Mutating a minibinder against an SRPBCC domain-containing protein

The binder covers a stretch of beta strands on its target, an SRPBCC domain-containing protein from a Pyrinomonadaceae bacterium. It is an 89-residue minibinder that meets this surface with its N-terminal loop and its first and third helices.

Target sequence: MSRTVNVPLANLYKAVANEKSRSSWLPEVGLVVRKATAHKSMRVTWKDGKTSLEINFLPKGDAKSQVVVQHSKLPDAKAAAKMKTFWGKALDQLRKSLGG

Starting binder sequence: GLEDLSEEESEYFFGAENELLDLIEAGEKEEARRFFREHFGPFARFISEEFFRDMRSIVAEDFPGDSEAELILLAVEDAYYEILDELNQ

Every structure and effect described here is a computed prediction, not a measurement. Each mutant is made from the running best, which at first is the starting binder.

Would the E7R, E11R mutant bind the target better or worse than the running best? Far worse, by prediction. In the binder's first helix, E7 rests against the target's R3 and hydrogen bonds to its T4, while E11 lies against the target's M1 and S2 and bonds to the S2 backbone. The mutant cannot be placed reliably on the target, so its contacts are unknown. Arginine side chains cannot accept hydrogen bonds as glutamates do, and the target's R3 may repel them, but neither mutation can be blamed alone.

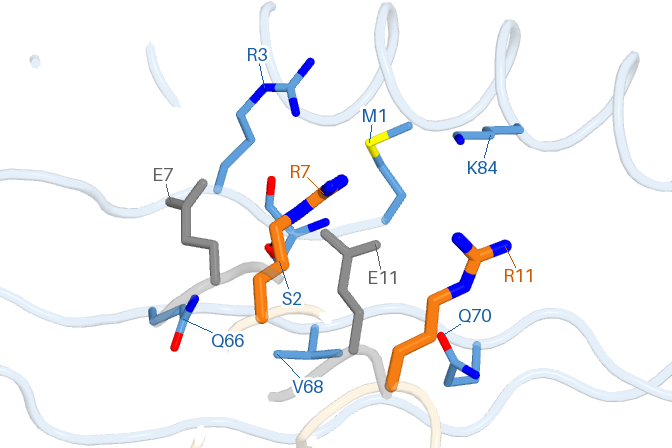
E7R and E11R near the target's M1, S2 and R3, with old side chains in gray, new ones in orange and target residues in blue. Each close-up shows one of several predicted models, with close polar atoms joined by dashes; the text counts only contacts that most of the models share.

Could D62Y cost the binder some of its grip on the target? Yes, the predicted grip loosens. D62, in the binder's third helix, forms a salt bridge with the target's R43. Tyrosine leans against the target's K35 and R43 but has no charge, which suggests that packing cannot make up for the lost ion pair.

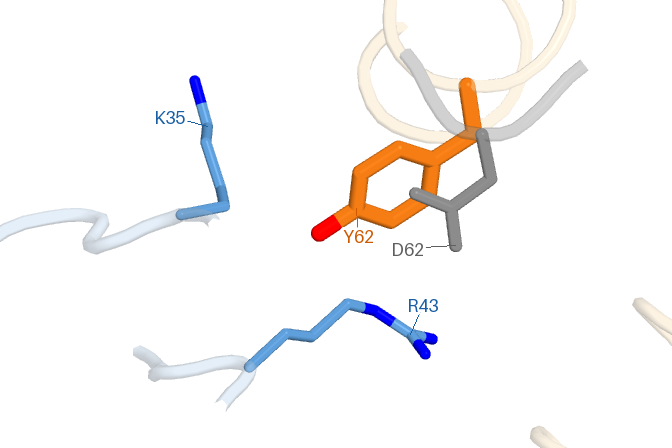
D62Y beside the target's K35 and R43.

Relative to the running best, is the N18A mutant a tighter or a looser binder? Neither; predicted affinity is about the same, and the mutation is not kept. N18, in the binder's first helix, touches and hydrogen bonds to the target's E54, which alanine scarcely reaches. Elsewhere, the binder's E61 gains a salt bridge to the target's R43, and its S57 loses a hydrogen bond to the target's K35. Either the asparagine's bond is worth little or these changes offset one another.

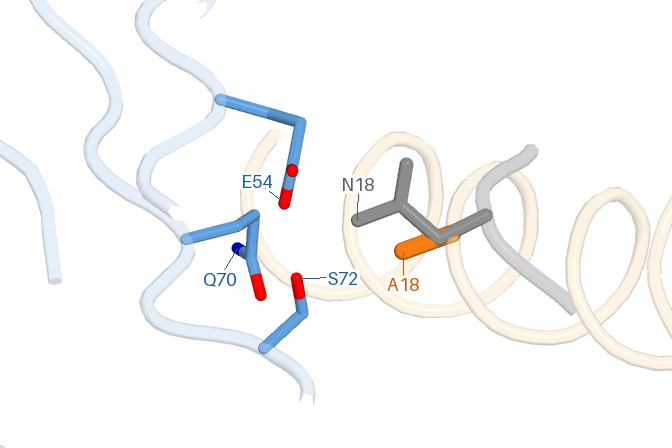
N18A with the target's E54, Q70 and S72.

What is the expected affinity change for the E3V, L5F, E7M mutant? A decrease. Binder loop positions 3 and 5 keep their hydrogen bonds to the target's K60, which they make through the backbone, and position 3 still lies against the target's P59. Methionine at 7 stays against the target's R3 but gives up the hydrogen bonds to its T4, while the binder's E11 and F14 lose contacts with the target's Q70. The missing glutamate at 7 is a plausible cause, though it is not tested alone.

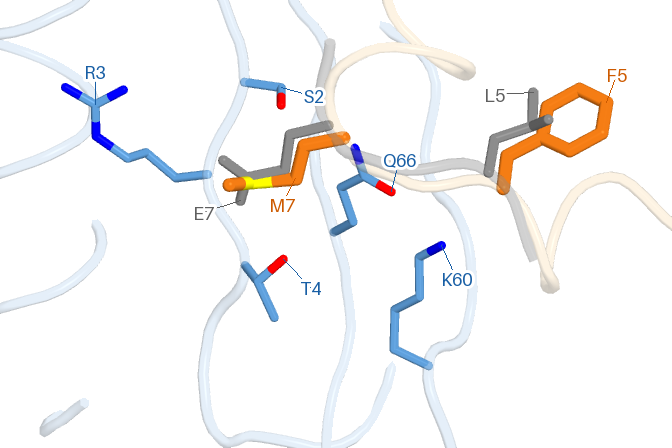
L5F and E7M with the target's R3, T4 and K60.

Would the E7A, E11D mutant bind better or worse than the running best? It is predicted to bind worse. Alanine at 7 loses the contacts with the target's R3 and T4 and only grazes its S2 and Q66. Aspartate at 11 keeps the charge and hydrogen bonds to the target's backbone at M1 and S2. The contacts point more toward position 7, although the shorter acid at 11 may share the cost.

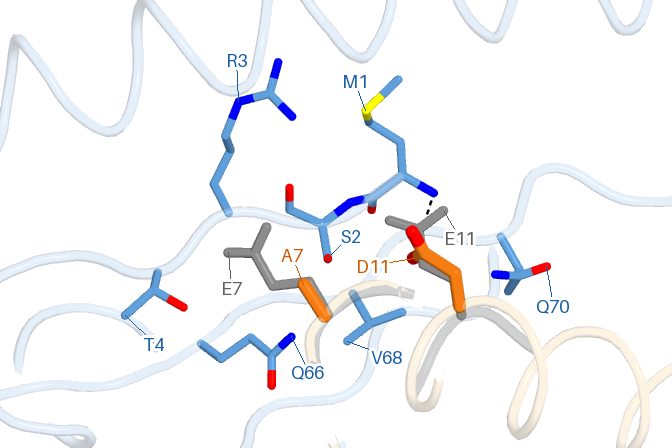
E7A and E11D with the target's M1, S2, R3 and T4.

Could D62E weaken the binder's hold on the target? No, the modelled hold tightens, and this mutant becomes the running best. Where aspartate pairs only with the target's R43, glutamate bridges to both R34 and R43 and also lies along R43. The binder's I58 gains contact with the target's K35, though its F14 loses the target's Q70. The extra methylene probably gives the acid better reach toward the arginines.

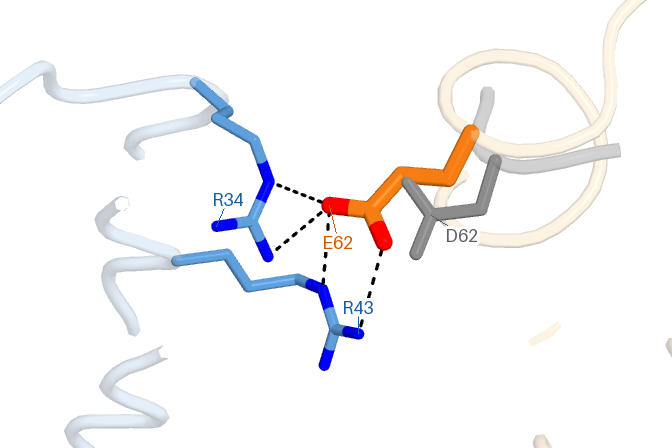
D62E with the target's R34 and R43.

Relative to the running best, is the N18V, F46Y mutant a tighter or a looser binder? Tighter, as computed, and both mutations are carried forward. Valine at 18 gives up the hydrogen bond to the target's E54 but stays packed against it. Position 46, in a binder loop, has no lasting target contact with either ring. Valine may offer a snugger fit than asparagine or alanine, but an indirect contribution from the tyrosine cannot be excluded.

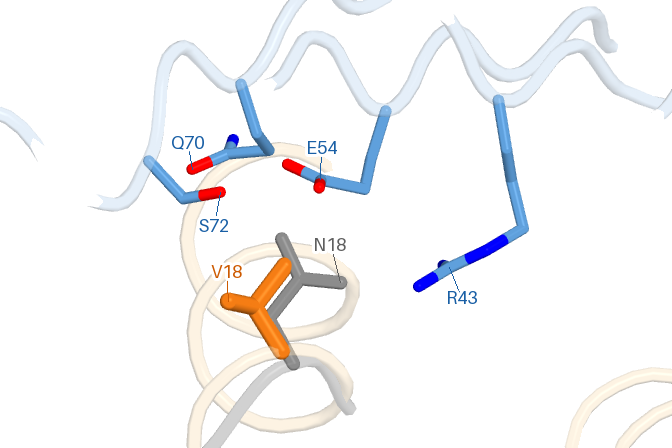
N18V with the target's R43, E54, Q70 and S72.

What is the expected affinity change for the S57E, E62Q mutant? A decrease. In the binder's third helix, S57 hydrogen bonds to the target's K35, whereas glutamate there finds no stable partner. Glutamine at 62 only brushes the target's R34 and R43, and the binder's I58 comes away from the target's K35. Glutamine has roughly glutamate's size without its charge, so the lost salt bridges probably matter, perhaps alongside the serine's bond.

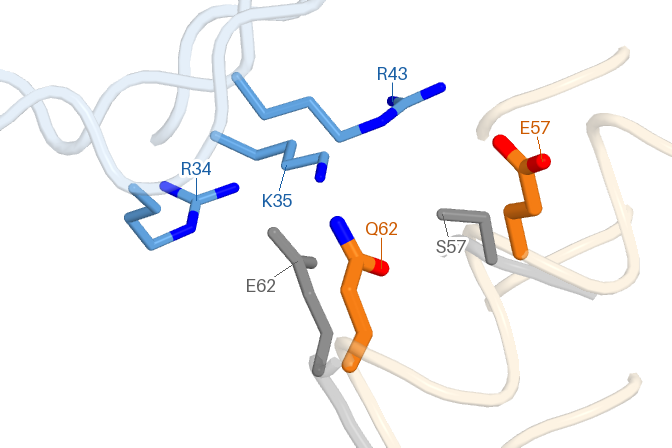
S57E and E62Q with the target's R34, K35 and R43.

Would the F14H, L21R, S57V mutant bind better or worse than the running best? The prediction is far worse. F14, in the binder's first helix, covers the target's N56, L58 and V68, and the smaller, more polar histidine loses L58. Binder position 21 trades a glancing contact with the target's R43 for a salt bridge to its E54, while valine at 57 cannot keep the hydrogen bond to the target's K35. Among other shifts, the binder's E50 loses its salt bridge to the target's K40. The new contacts apparently fail to cover losses spread across the interface.

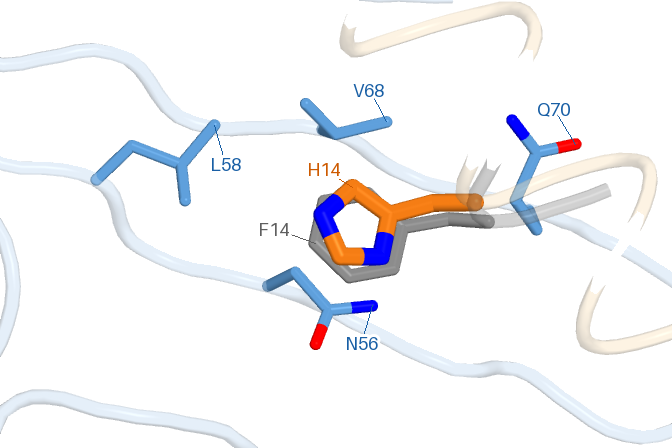
F14H with the target's N56, L58, V68 and Q70.

Could E11S with E62Q cost the binder some of its grip? Yes, the predicted grip loosens greatly. Serine at 11 keeps a backbone hydrogen bond to the target's Q70 but no longer reaches its M1 and S2. Glutamine at 62 again forfeits the salt bridges, and the binder's S57 and I58 both release the target's K35. Weakening two separate anchors at once may explain the size of the drop.

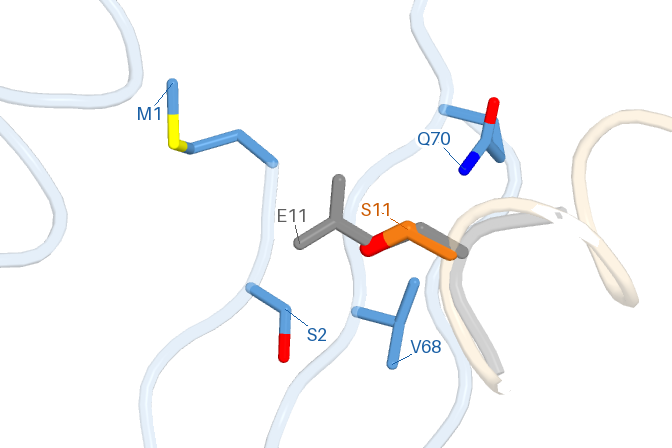
E11S with the target's M1, S2, V68 and Q70.

Is the F51Y mutant a tighter or a looser binder than the running best? Neither; computed affinity roughly matches, and the running best stands. Position 51 is in the binder's third helix, but neither ring makes a persistent contact with the target, so the added hydroxyl presumably has little to change at the interface.

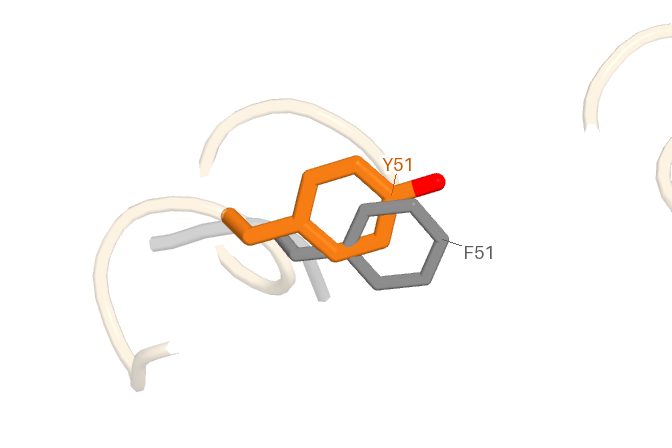
F51Y, with no target residue near enough to be drawn.

What is the expected affinity change for the E3N, I58L, E62S mutant? A large decrease. Asparagine at 3 preserves the loop's contacts with the target's P59 and K60. Leucine at 58 stays against the target's R43 but loses its K35, and serine at 62, short and neutral, makes no salt bridge and hardly meets R43. The damage probably lies in the third helix, though the shares of positions 58 and 62 cannot be separated.

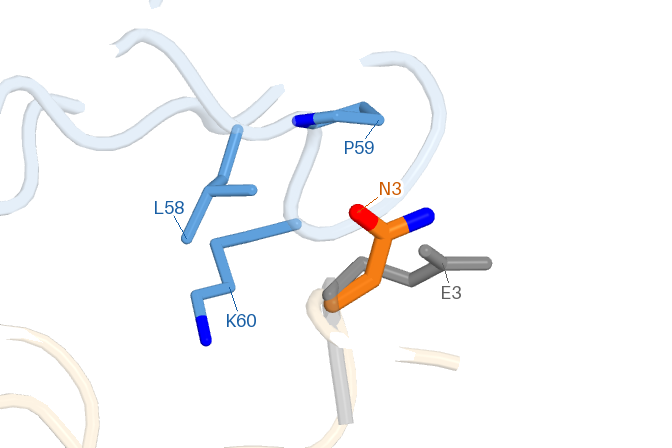
E3N with the target's L58, P59 and K60.

Would the E28R, E61D, D66N mutant bind better or worse than the running best? Better, by prediction, and all three mutations are kept. Aspartate at 61, in the third helix, touches the target's K35 and forms a salt bridge with it, just as glutamate does in the running best. Binder loop positions 28 and 66 have no steady partner on the target before or after. The contacts do not explain this gain.

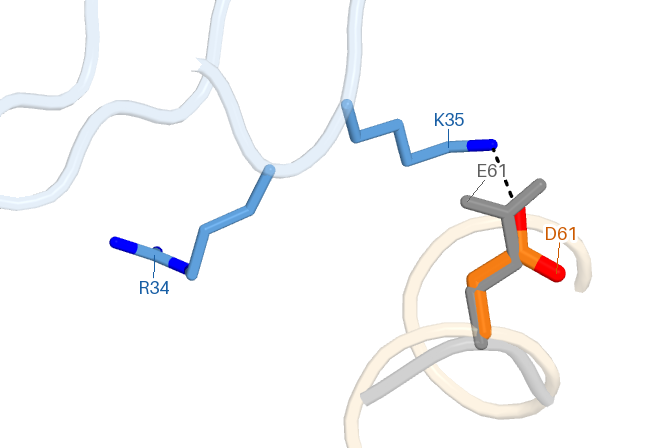
E61D with the target's R34 and K35.

Could E62D cost the binder some of its grip? Yes, the modelled grip slackens. Aspartate here retains salt bridges to the target's R34 and R43 but no longer packs along R43. The binder's S57 and I58 lose the target's K35, and its F14 shifts from the target's L58 to Q70. New salt bridges, from the binder's E25 and D61 to the target's K73 and R43 respectively, do not rescue it. Glutamate now wins this comparison in both directions, which suggests that length matters as well as charge.

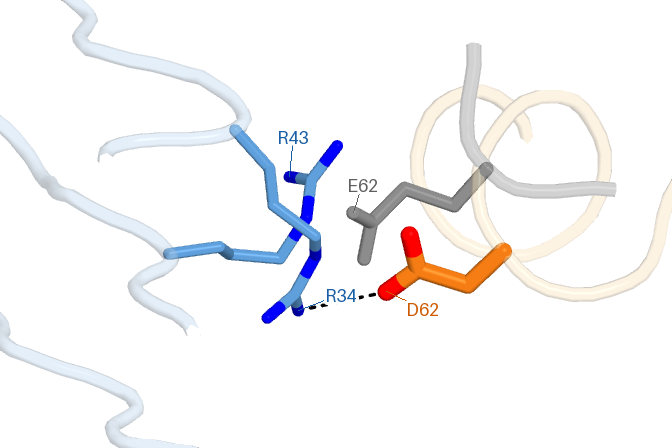
E62D with the target's R34 and R43.

Relative to the running best, is the E17Q, D54R, D61F mutant a tighter or a looser binder? Looser, as computed. Position 17, in the first helix, loses only a faint contact with the target's N56. Arginine at binder position 54, in the third helix, replaces a salt bridge to the target's K40 with packing against it and a hydrogen bond to N56. Phenylalanine at 61 rests on the target's R34 and K35 but cannot pair with their charges. These basic residues seem to prefer acidic partners to bulky ones.

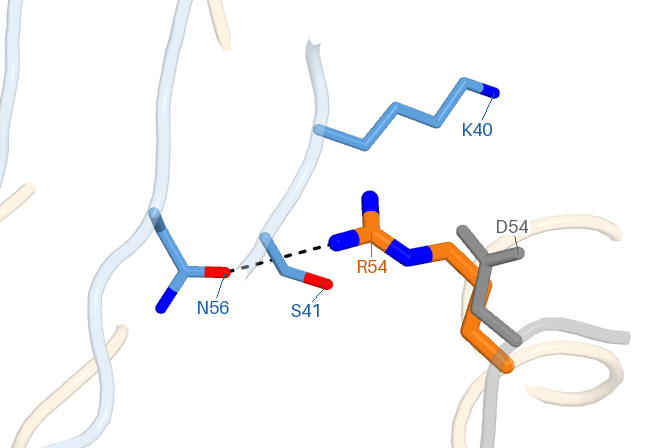
D54R with the target's K40, S41 and N56.

What is the expected affinity change for the L5H, F14Y mutant? A steep decrease. Histidine at 5 keeps the backbone bond to the target's K60. Tyrosine at 14 still meets the target's N56 and V68 but exchanges L58 for Q70. The binder's L2 and E11 gain some packing, while its I58 and D61 lose theirs against the target's K35. The hydroxyl may suit this partly hydrophobic patch poorly, but the histidine could also contribute.

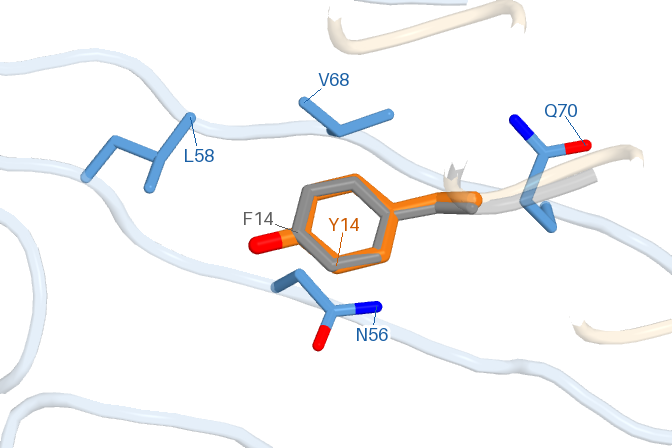
F14Y with the target's N56, L58, V68 and Q70.

Would the L2I, E11Y, E62Q mutant bind better or worse than the running best? It is predicted to bind far worse. Isoleucine at binder loop position 2 settles against the target's L58, which leucine only skims. Tyrosine at 11 touches the target's M1, V68 and Q70 but loses the bond to its S2 backbone. Glutamine at 62 has only a hydrogen bond to the target's R34 in place of the salt bridges, and the binder's S10 loses its bond to the target's Q66. Added packing appears to be a poor exchange for the two glutamates.

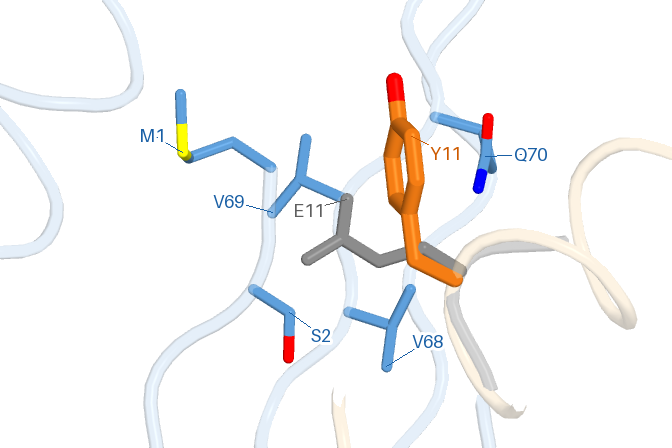
E11Y with the target's M1, S2, V68 and Q70.

The best design overall carries N18V, E28R, F46Y, E61D, D62E and D66N. It is predicted to bind far better than the starting binder, and its interface is modelled with confidence.

Final binder sequence: GLEDLSEEESEYFFGAEVELLDLIEAGRKEEARRFFREHFGPFARYISEEFFRDMRSIVADEFPGNSEAELILLAVEDAYYEILDELNQ

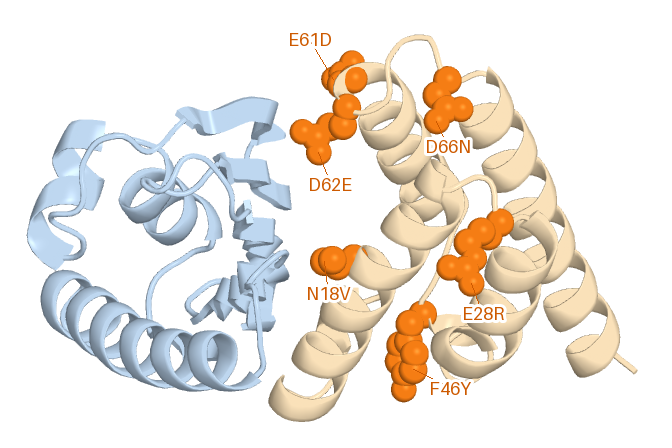
The whole final complex, with the target in pale blue, the binder in pale orange and the side chains that differ from the start as orange spheres.

Against this target, the predictions favor a third helix that presents acids to the basic residues opposite. The clearest case, supported by single mutations, is glutamate at binder position 62, which reaches the target's R34 and R43. Around it, the favored design pairs the binder's E50 and D54 with the target's K40, and sets the binder's S57, I58 and D61 against the target's K35.

On the first helix, where the evidence comes mostly from combined mutations, the predictions favor glutamates at 7 and 11 to hydrogen bond with the target's N-terminal strand, and phenylalanine at 14 over the target's N56, L58 and V68. Binder position 18 can do without a hydrogen bond, and valine is a reasonable choice there. Loop positions 3 and 5 bond to the target's K60 through their backbone with each side chain tried.

The changes to avoid, by these predictions, are shortening or neutralizing the acid at 62, removing or reversing the charges at 7 and 11, putting a more polar ring at 14, and trading the third helix's salt bridges for bulk.